Mutating a minibinder against a Kordiimonas phosphohydrolase

The target is a metal-dependent phosphohydrolase from Kordiimonas.

Target sequence: MVNTVNTSPEGTETTEEARRNRWCEAFGSFENNIMVYNDLCTRMSSEGRYYHTMDHIDELLALAEAANITDKWFHAAIWFHDAVYHPGAKNNEEFSARLAGKAMPVLGMEGDEQAKTMAAIRATRTHKTHDKDIQLFLDADMAILGAGRERYKRYAADIRQEFSHIGDWRYGLGRRRFLKSCLKRKAIFLTPWFNRKFEAMARANIQAELKGF

Starting binder sequence: MELTPRERRRIAVALQLVGDDDEHTVRGDDVTIRVIRIADDDDDDDVAIWRASLFADGEEKTVIARRS

The two are predicted to dock like this:
């Protein structure tokens, strides 16, 4: 007799229930902050998003749980860092950081946590920082490179779709430049937990993509 | 016509969620709020004039708000 297979990563919870629970664990009950939650879900579901969707948020939330990262600023950075996203636009990260700064008081978060969240979001533009805590967030954001091969292939295809307005030659030039720059680094992942878990597979995935799979 | 304190708070949240855009629509459990920038304040270049429309319970309420 075949047992019923639970497809939810959190047992019997739906993905949406798990997402809501993680939100409440980080930011408190849905009193005044449900509008922020709903707005972020709407933004992440907007047309033209294929990788930068709620799935990306859910993956980062799962990584934070696996790494035992409970800091509120880190969770705010997860939710806000791609909230403003137009593929190829110059100021996505700056506008996402400004949105986070304006919205975080509604979550009861001002001062140091607000500033750190904004700095983490801005740092995703260059993936460079001297702040060890922010380095952890940048590693989480890059962990998709070290995913299993099939998930990596979907990520690569989804990013291509987001840039569908760019022709194959120009997209390929930018994509290859990015991937080669990752391989030139002595370490793609700067923090111990992420390096140990993702570095080897990330290098294998990138090399495979550069060769055409 | 007159806004409850809860409705005022919801409009204030919606104005924060507009970010750097000129218009935005935000949903709560039982409300939808649309905010649209309609003018700059003549007396303060850093302040804009917004129209906020709140839709709840089959009713629409609209107010003019000033924000930086």
């Amino acid at each position: 007799m075949v047992n019923t297979v639970n497809t939810s990563p959190e047992g019997t919870e739906t993905t949406e229930e798990a997402r809501r629970n993680r939100w409440c664990e980080a930011f408190g009950s849905f009193e005044n902050n449900i509008m922020v939650y709903n707005d972020l879900c709407t933004r992440m579901s907007s047309e033209g998003r294929y990788y930068h969707t709620m799935d990306h948020i859910d993956e980062l939330l799962a990584l934070a749980e696996a790494a035992n990262i409970t800091d509120k600023w880190f969770h705010a950075a997860i939710w806000f860092h791609d909230a403003v996203y137009h593929p190829g636009a110059k100021n996505n990260e700056e506008f996402s950081a400004r949105l986070a700064g304006k919205a975080m008081p509604v979550l009861g978060m001002e001062g140091d946590e607000q500033a750190k969240t904004m700095a983490a979001i801005r740092a995703t533009r260059t993936h460079k920082t001297h702040d060890k805590d922010i380095q952890l967030f940048l590693d989480a954001d890059m962990a998709i490179l070290g995913a299993g091969r099939e998930r990596y292939k979907r990520y690569a295809a989804d990013i291509r779709q987001e840039f569908s307005h760019i022709g194959d030659w120009r997209y390929g030039l930018g994509r290859r430049r990015f991937l080669k720059s990752c391989l030139k680094r002595k370490a793609i992942f700067l923090t111990p937990w992420f390096n140990r878990k993702f570095e080897a597979m990330a290098r294998a995935n990138i090399q495979a993509e550069l060769k055409g799979f | 016509m007159e806004l409850t304190p809860r409705e005022r708070r919801r409009i204030a949240v919606a104005l924060q969620l507009v970010g750097d855009d000129d218009e935005h629509t935000v949903r709560g459990d039982d409300v939808t709020i649309r905010v649209i920038r309609i003018a700059d304040d003549d007396d303060d270049d850093d302040v804009a004039i917004w129209r906020a429309s709140l839709f709840a319970d089959g009713e629409e309420k609209t107010v003019i708000a000033r924000r930086s």

All structures and outcomes here are computed rather than measured, so real binding may differ.

What happens when the starting binder gets isoleucine in place of Gln16 and glycine in place of Asp20?

Result: The predicted effect is neutral, and the start remains the running best. In the binder's first helix, Ile16 rests against target Lys102, which glutamine only grazed. The neighbouring loop, however, loses Asp20's contact with target Phe95 and its salt bridge to Arg98, so a gain and a loss may cancel.

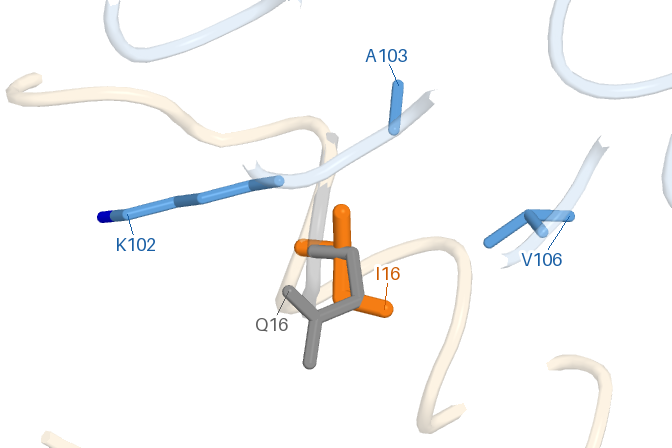
Isoleucine (orange) in place of Gln16 (gray), with target Lys102, Ala103 and Val106 (blue). The close-ups each come from a single predicted structure, whose polar contacts are dashed; the text follows the consensus of the predictions, so the two can differ.

What does isoleucine in place of Gln16 do alone?

Result: The predicted effect is positive, and the mutation is kept. Ile16 lies against target Lys102 and Ala103, whose hydrocarbon portions probably suit it better than they suit a polar amide. By comparison, Gly20 appears to have masked this benefit in the previous trial.

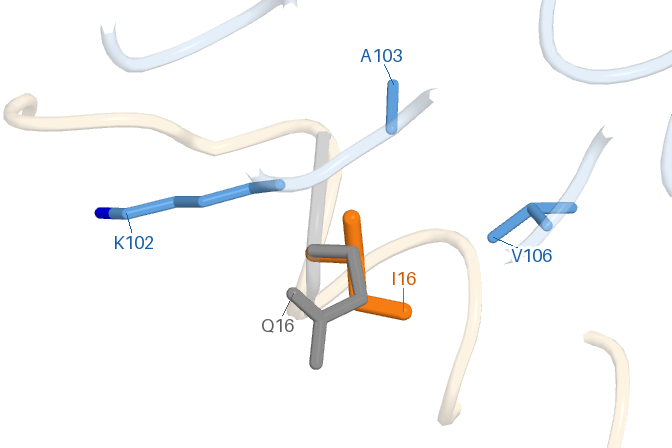
Isoleucine in place of Gln16, beside target Lys102, Ala103 and Val106.

How does the binder fare with glutamate in place of Gly19 and alanine in place of Val26?

Result: The pair has a strongly negative predicted effect and is dropped. Loop position 19 loses its backbone hydrogen bond to target Lys102, and alanine in the first strand no longer brushes target Asp39. Binder Asp20 and His24 also lose packing. Either mutation could be responsible.

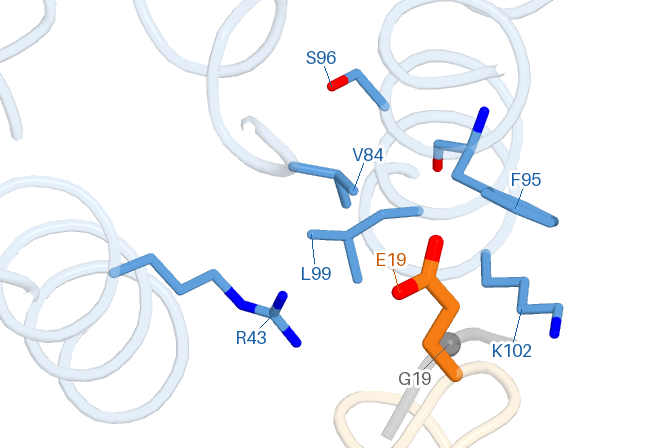
Glutamate in place of Gly19, near target Arg43, Phe95, Leu99 and Lys102.

What about aspartate in place of Glu7 and valine in place of Ile33?

Result: Both enter the running best, with a positive predicted effect. Helix position 7 has no lasting target contact before or after, and position 33, in the second strand, only skims target Met35 either way. The contacts do not explain the gain.

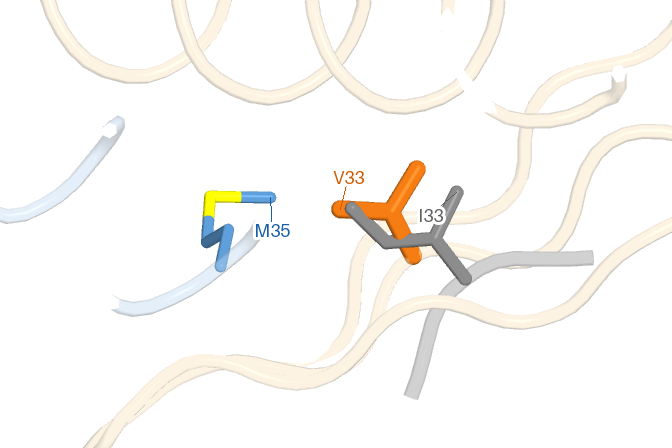
Valine in place of Ile33, with target Met35.

What follows from tyrosine in place of Arg6 and glutamine in place of Arg9?

Result: The predicted effect is negative, so both helix arginines stay. Tyr6 touches target Glu31 but cannot form arginine's salt bridge to it, while position 9 keeps its faint contact with target Asn32. The lost charge pairing is a plausible cause, though the trial does not isolate it.

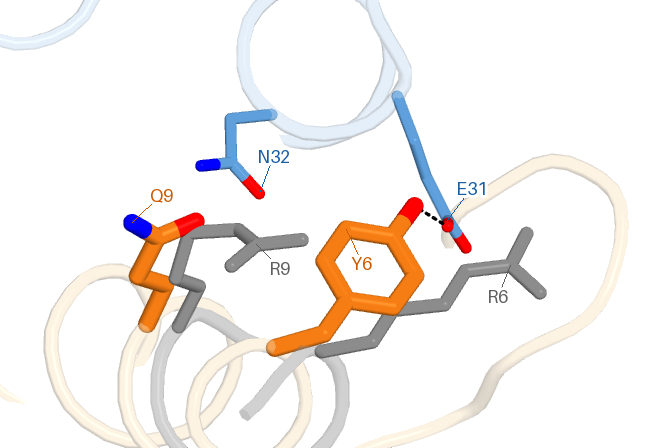
Tyrosine in place of Arg6 and glutamine in place of Arg9, with target Glu31 and Asn32.

How does valine in place of Ile16 compare?

Result: Little change is predicted, and Ile16 stays. Valine keeps the contact with target Lys102 and also meets Ala103 and Val106, suggesting that either branched nonpolar residue suits this patch.

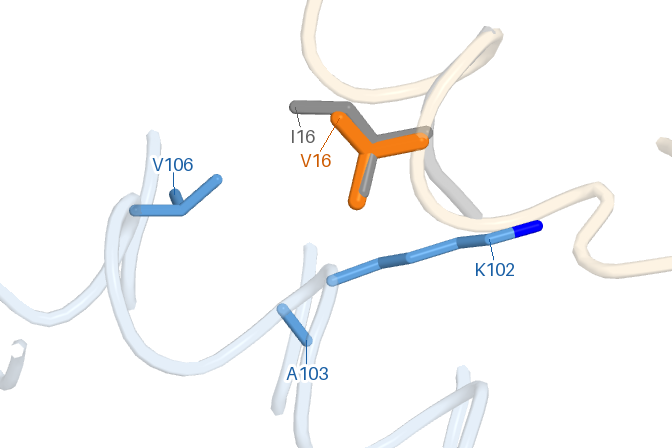
Valine in place of Ile16, with target Lys102, Ala103 and Val106.

What happens with asparagine in place of Asp20 and alanine in place of Arg67?

Result: This trial's predicted effect is positive, and both mutations carry forward. Asn20 leans on target Phe95 as aspartate did, and position 67, in the fourth strand, has no consistent target contact in either form. A neutral amide may sit more comfortably by the aromatic ring, but the unchanged contacts cannot assign credit.

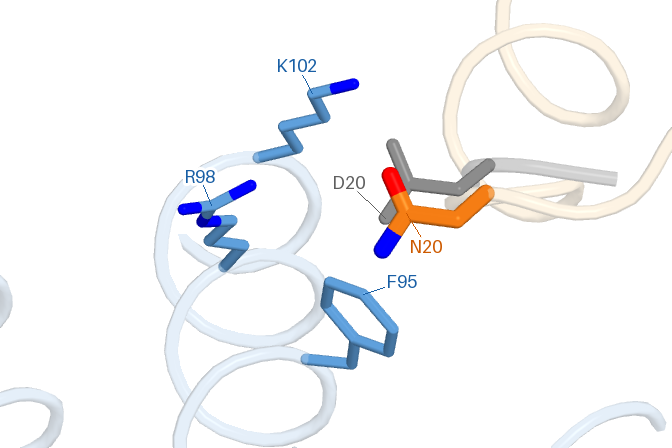
Asparagine in place of Asp20, near target Phe95, Arg98 and Lys102.

What comes of tyrosine in place of Ile16 and serine in place of Val33?

Result: A strongly negative effect is predicted, and neither is kept. Tyr16 reaches beyond target Lys102 and Ala103 to Val36, Phe80 and Leu99, and hydrogen bonds to Asp39, while Ser33 loses the light touch on target Met35. The binder shifts, and its Arg6 and Arg10 lose their salt bridges to target Glu31. The bulky ring may make its new contacts by displacing the helix, although serine could contribute.

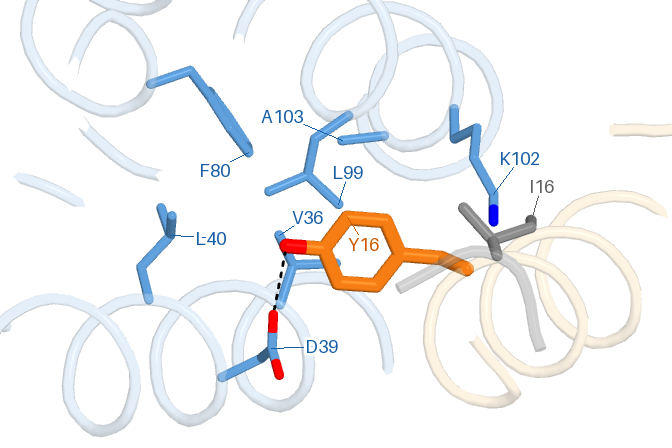
Tyrosine in place of Ile16, among target Val36, Asp39, Phe80, Leu99 and Lys102.

What if the binder has valine in place of Arg27 and phenylalanine in place of Asp29?

Result: The running best stands, as the predicted effect is strongly negative. Strand position 27 retains its backbone hydrogen bond to target Asn38. In the following loop, Phe29 trades a salt bridge with target Arg20 for contacts with Glu31 and Ile34, which may be a poor exchange.

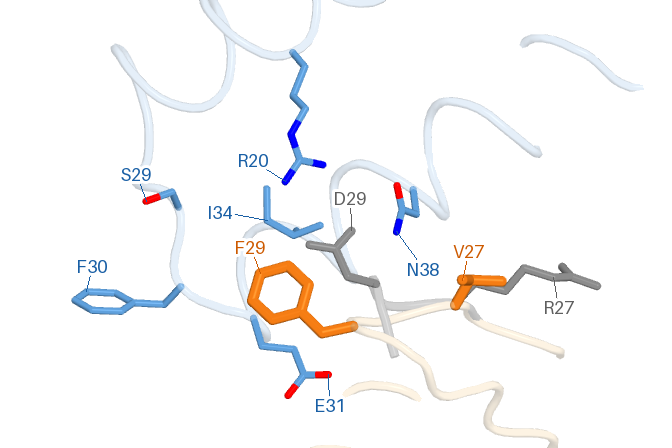
Valine in place of Arg27 and phenylalanine in place of Asp29, with target Arg20, Glu31, Ile34 and Asn38.

What does lysine in place of Leu17 do?

Result: Its predicted effect is strongly negative, so leucine stays. From the helix, Leu17 nestles against target Val36 and Asp39, and its backbone hydrogen bonds to Arg43. With lysine, the binder cannot be reliably placed on the target. Burying a charge here is probably costly, even near an acid.

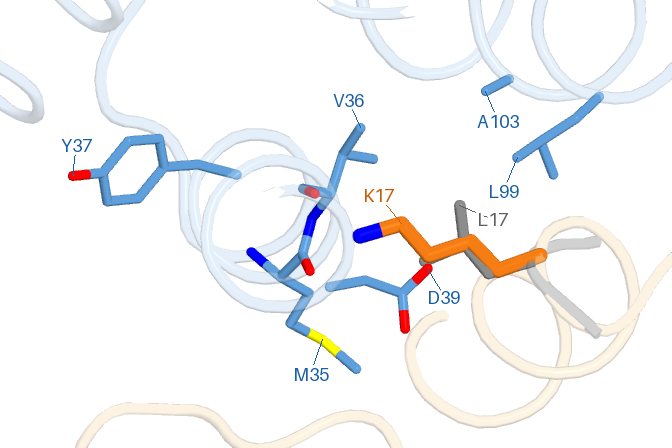
Lysine in place of Leu17, overlaid on the running best's pose, with target Val36, Asp39 and Leu99.

And what does glutamate in place of Leu17 do?

Result: The predicted effect is again strongly negative, and the mutation is dropped. No dependable binding arrangement emerges. Since both charges fare badly, leucine's nonpolar fit against target Val36 is probably what matters.

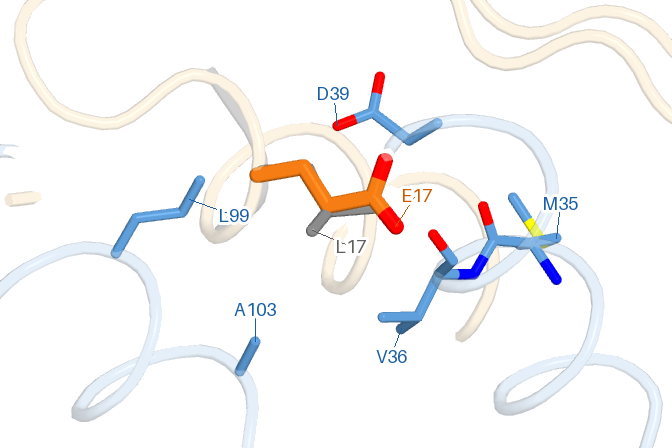
Glutamate in place of Leu17, overlaid on the running best's pose, with target Val36, Asp39 and Leu99.

How do glutamine in place of Gly19 and phenylalanine in place of Val31 work out?

Result: Their predicted effect is neutral, and neither loop mutation is adopted. Both old residues only grazed the target. Gln19 now hydrogen bonds to the backbone of target Phe95 and touches Leu99, while Phe31 covers target Glu31 and Met35. Binder His24 loses its packing against target Asp39, perhaps offsetting these additions.

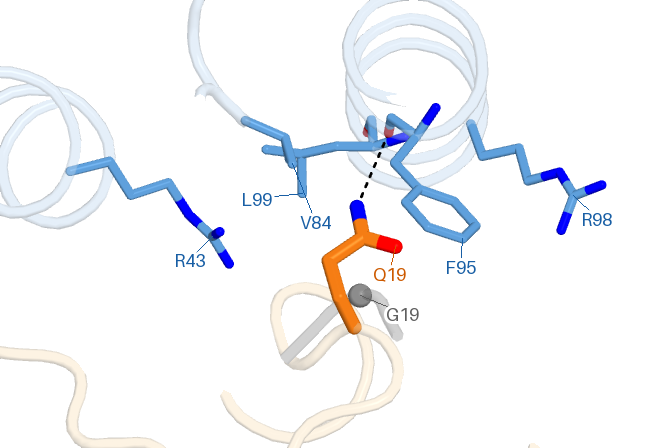
Glutamine in place of Gly19, near target Arg43, Phe95 and Leu99.

What about glutamate in place of Arg10 and isoleucine in place of Leu17?

Result: The pair is rejected, with a strongly negative predicted effect. The binder's placement becomes uncertain. Arg10 lay against target Met35 and formed a salt bridge with Glu31, which glutamate would likely repel. Isoleucine's different branching may also fit poorly, but the two causes cannot be separated.

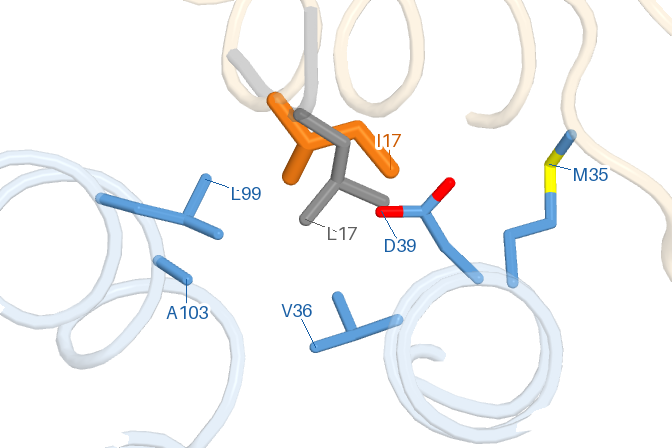
Isoleucine in place of Leu17, with target Met35, Val36 and Asp39.

What happens with phenylalanine in place of His24?

Result: The effect is predicted to be strongly negative, and histidine remains. Phenylalanine still touches target Asp39 from the first strand but cannot make histidine's hydrogen bond, probably leaving the acid poorly satisfied. Binder Asn20 also loses contact with target Phe95, as does binder Val26 with target Asp39.

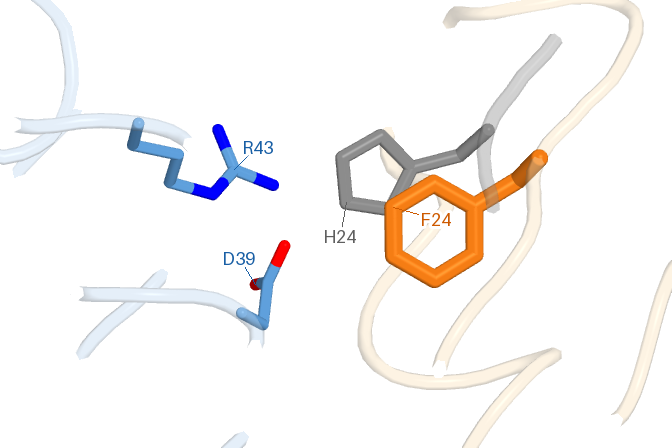
Phenylalanine in place of His24, with target Asp39 and Arg43.

How does phenylalanine in place of Arg27 fare?

Result: The predicted effect is neutral, leaving Arg27 in place. The hydrogen bond to target Asn38 comes from the backbone and survives the swap. This tolerance points toward position 29 as the trouble in the earlier pair, although Val27 is never tested alone.

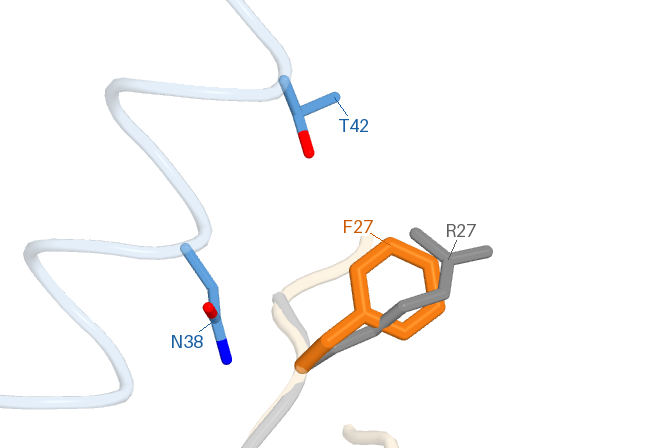
Phenylalanine in place of Arg27, with target Asn38 and Thr42.

What follows from glutamine in place of both Ile16 and Val26?

Result: Neither is kept, because the predicted effect is strongly negative. Ile16 rested on target Lys102 and Ala103, and Val26 on target Met35 and Asp39, whereas the variant finds no reliable position. Glutamine has already proved less favorable at 16, and a second polar residue probably compounds the loss.

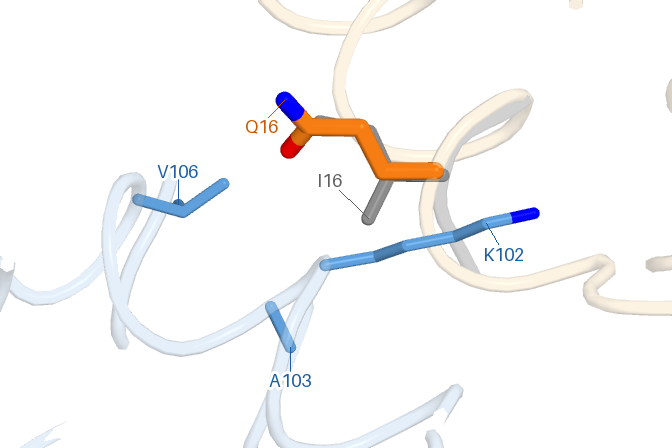
Glutamine in place of Ile16, overlaid on the running best's pose, with target Lys102, Ala103 and Val106.

The best design overall carries Asp7, Ile16, Asn20, Val33 and Ala67, and their combined predicted effect relative to the start is strongly positive.

Final binder sequence: MELTPRDRRRIAVALILVGNDDEHTVRGDDVTVRVIRIADDDDDDDVAIWRASLFADGEEKTVIARAS

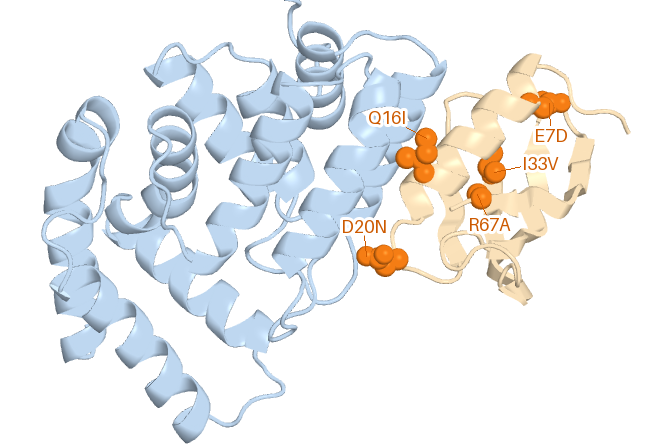
The final complex, with the target pale blue, the binder pale orange and side chains that differ from the start as orange spheres.

Against this target, the predictions favor a binder helix with a moderately sized nonpolar face: leucine at 17 against target Val36, and isoleucine or valine at 16 against target Lys102 and Ala103. Binder Val13 and, on the strand, Val26 extend that surface over target Met35.

Around this core, they favor matched polar partners: binder Arg6 and Arg10 for target Glu31, binder His24 for target Asp39, and probably binder Asp29 for target Arg20. Position 20 appears to benefit from a side chain that reaches target Phe95, while position 27 bonds through its backbone and has room to vary.

The predictions argue against a charge at 17 and against losing the hydrogen bond at 24. Less certainly, because the mutations come in pairs, they disfavor a bulky ring at 16, acids at 10 or 19, and a small or polar residue at 26. Extra contacts offer no predicted advantage in these trials when they cost the binder its salt bridges.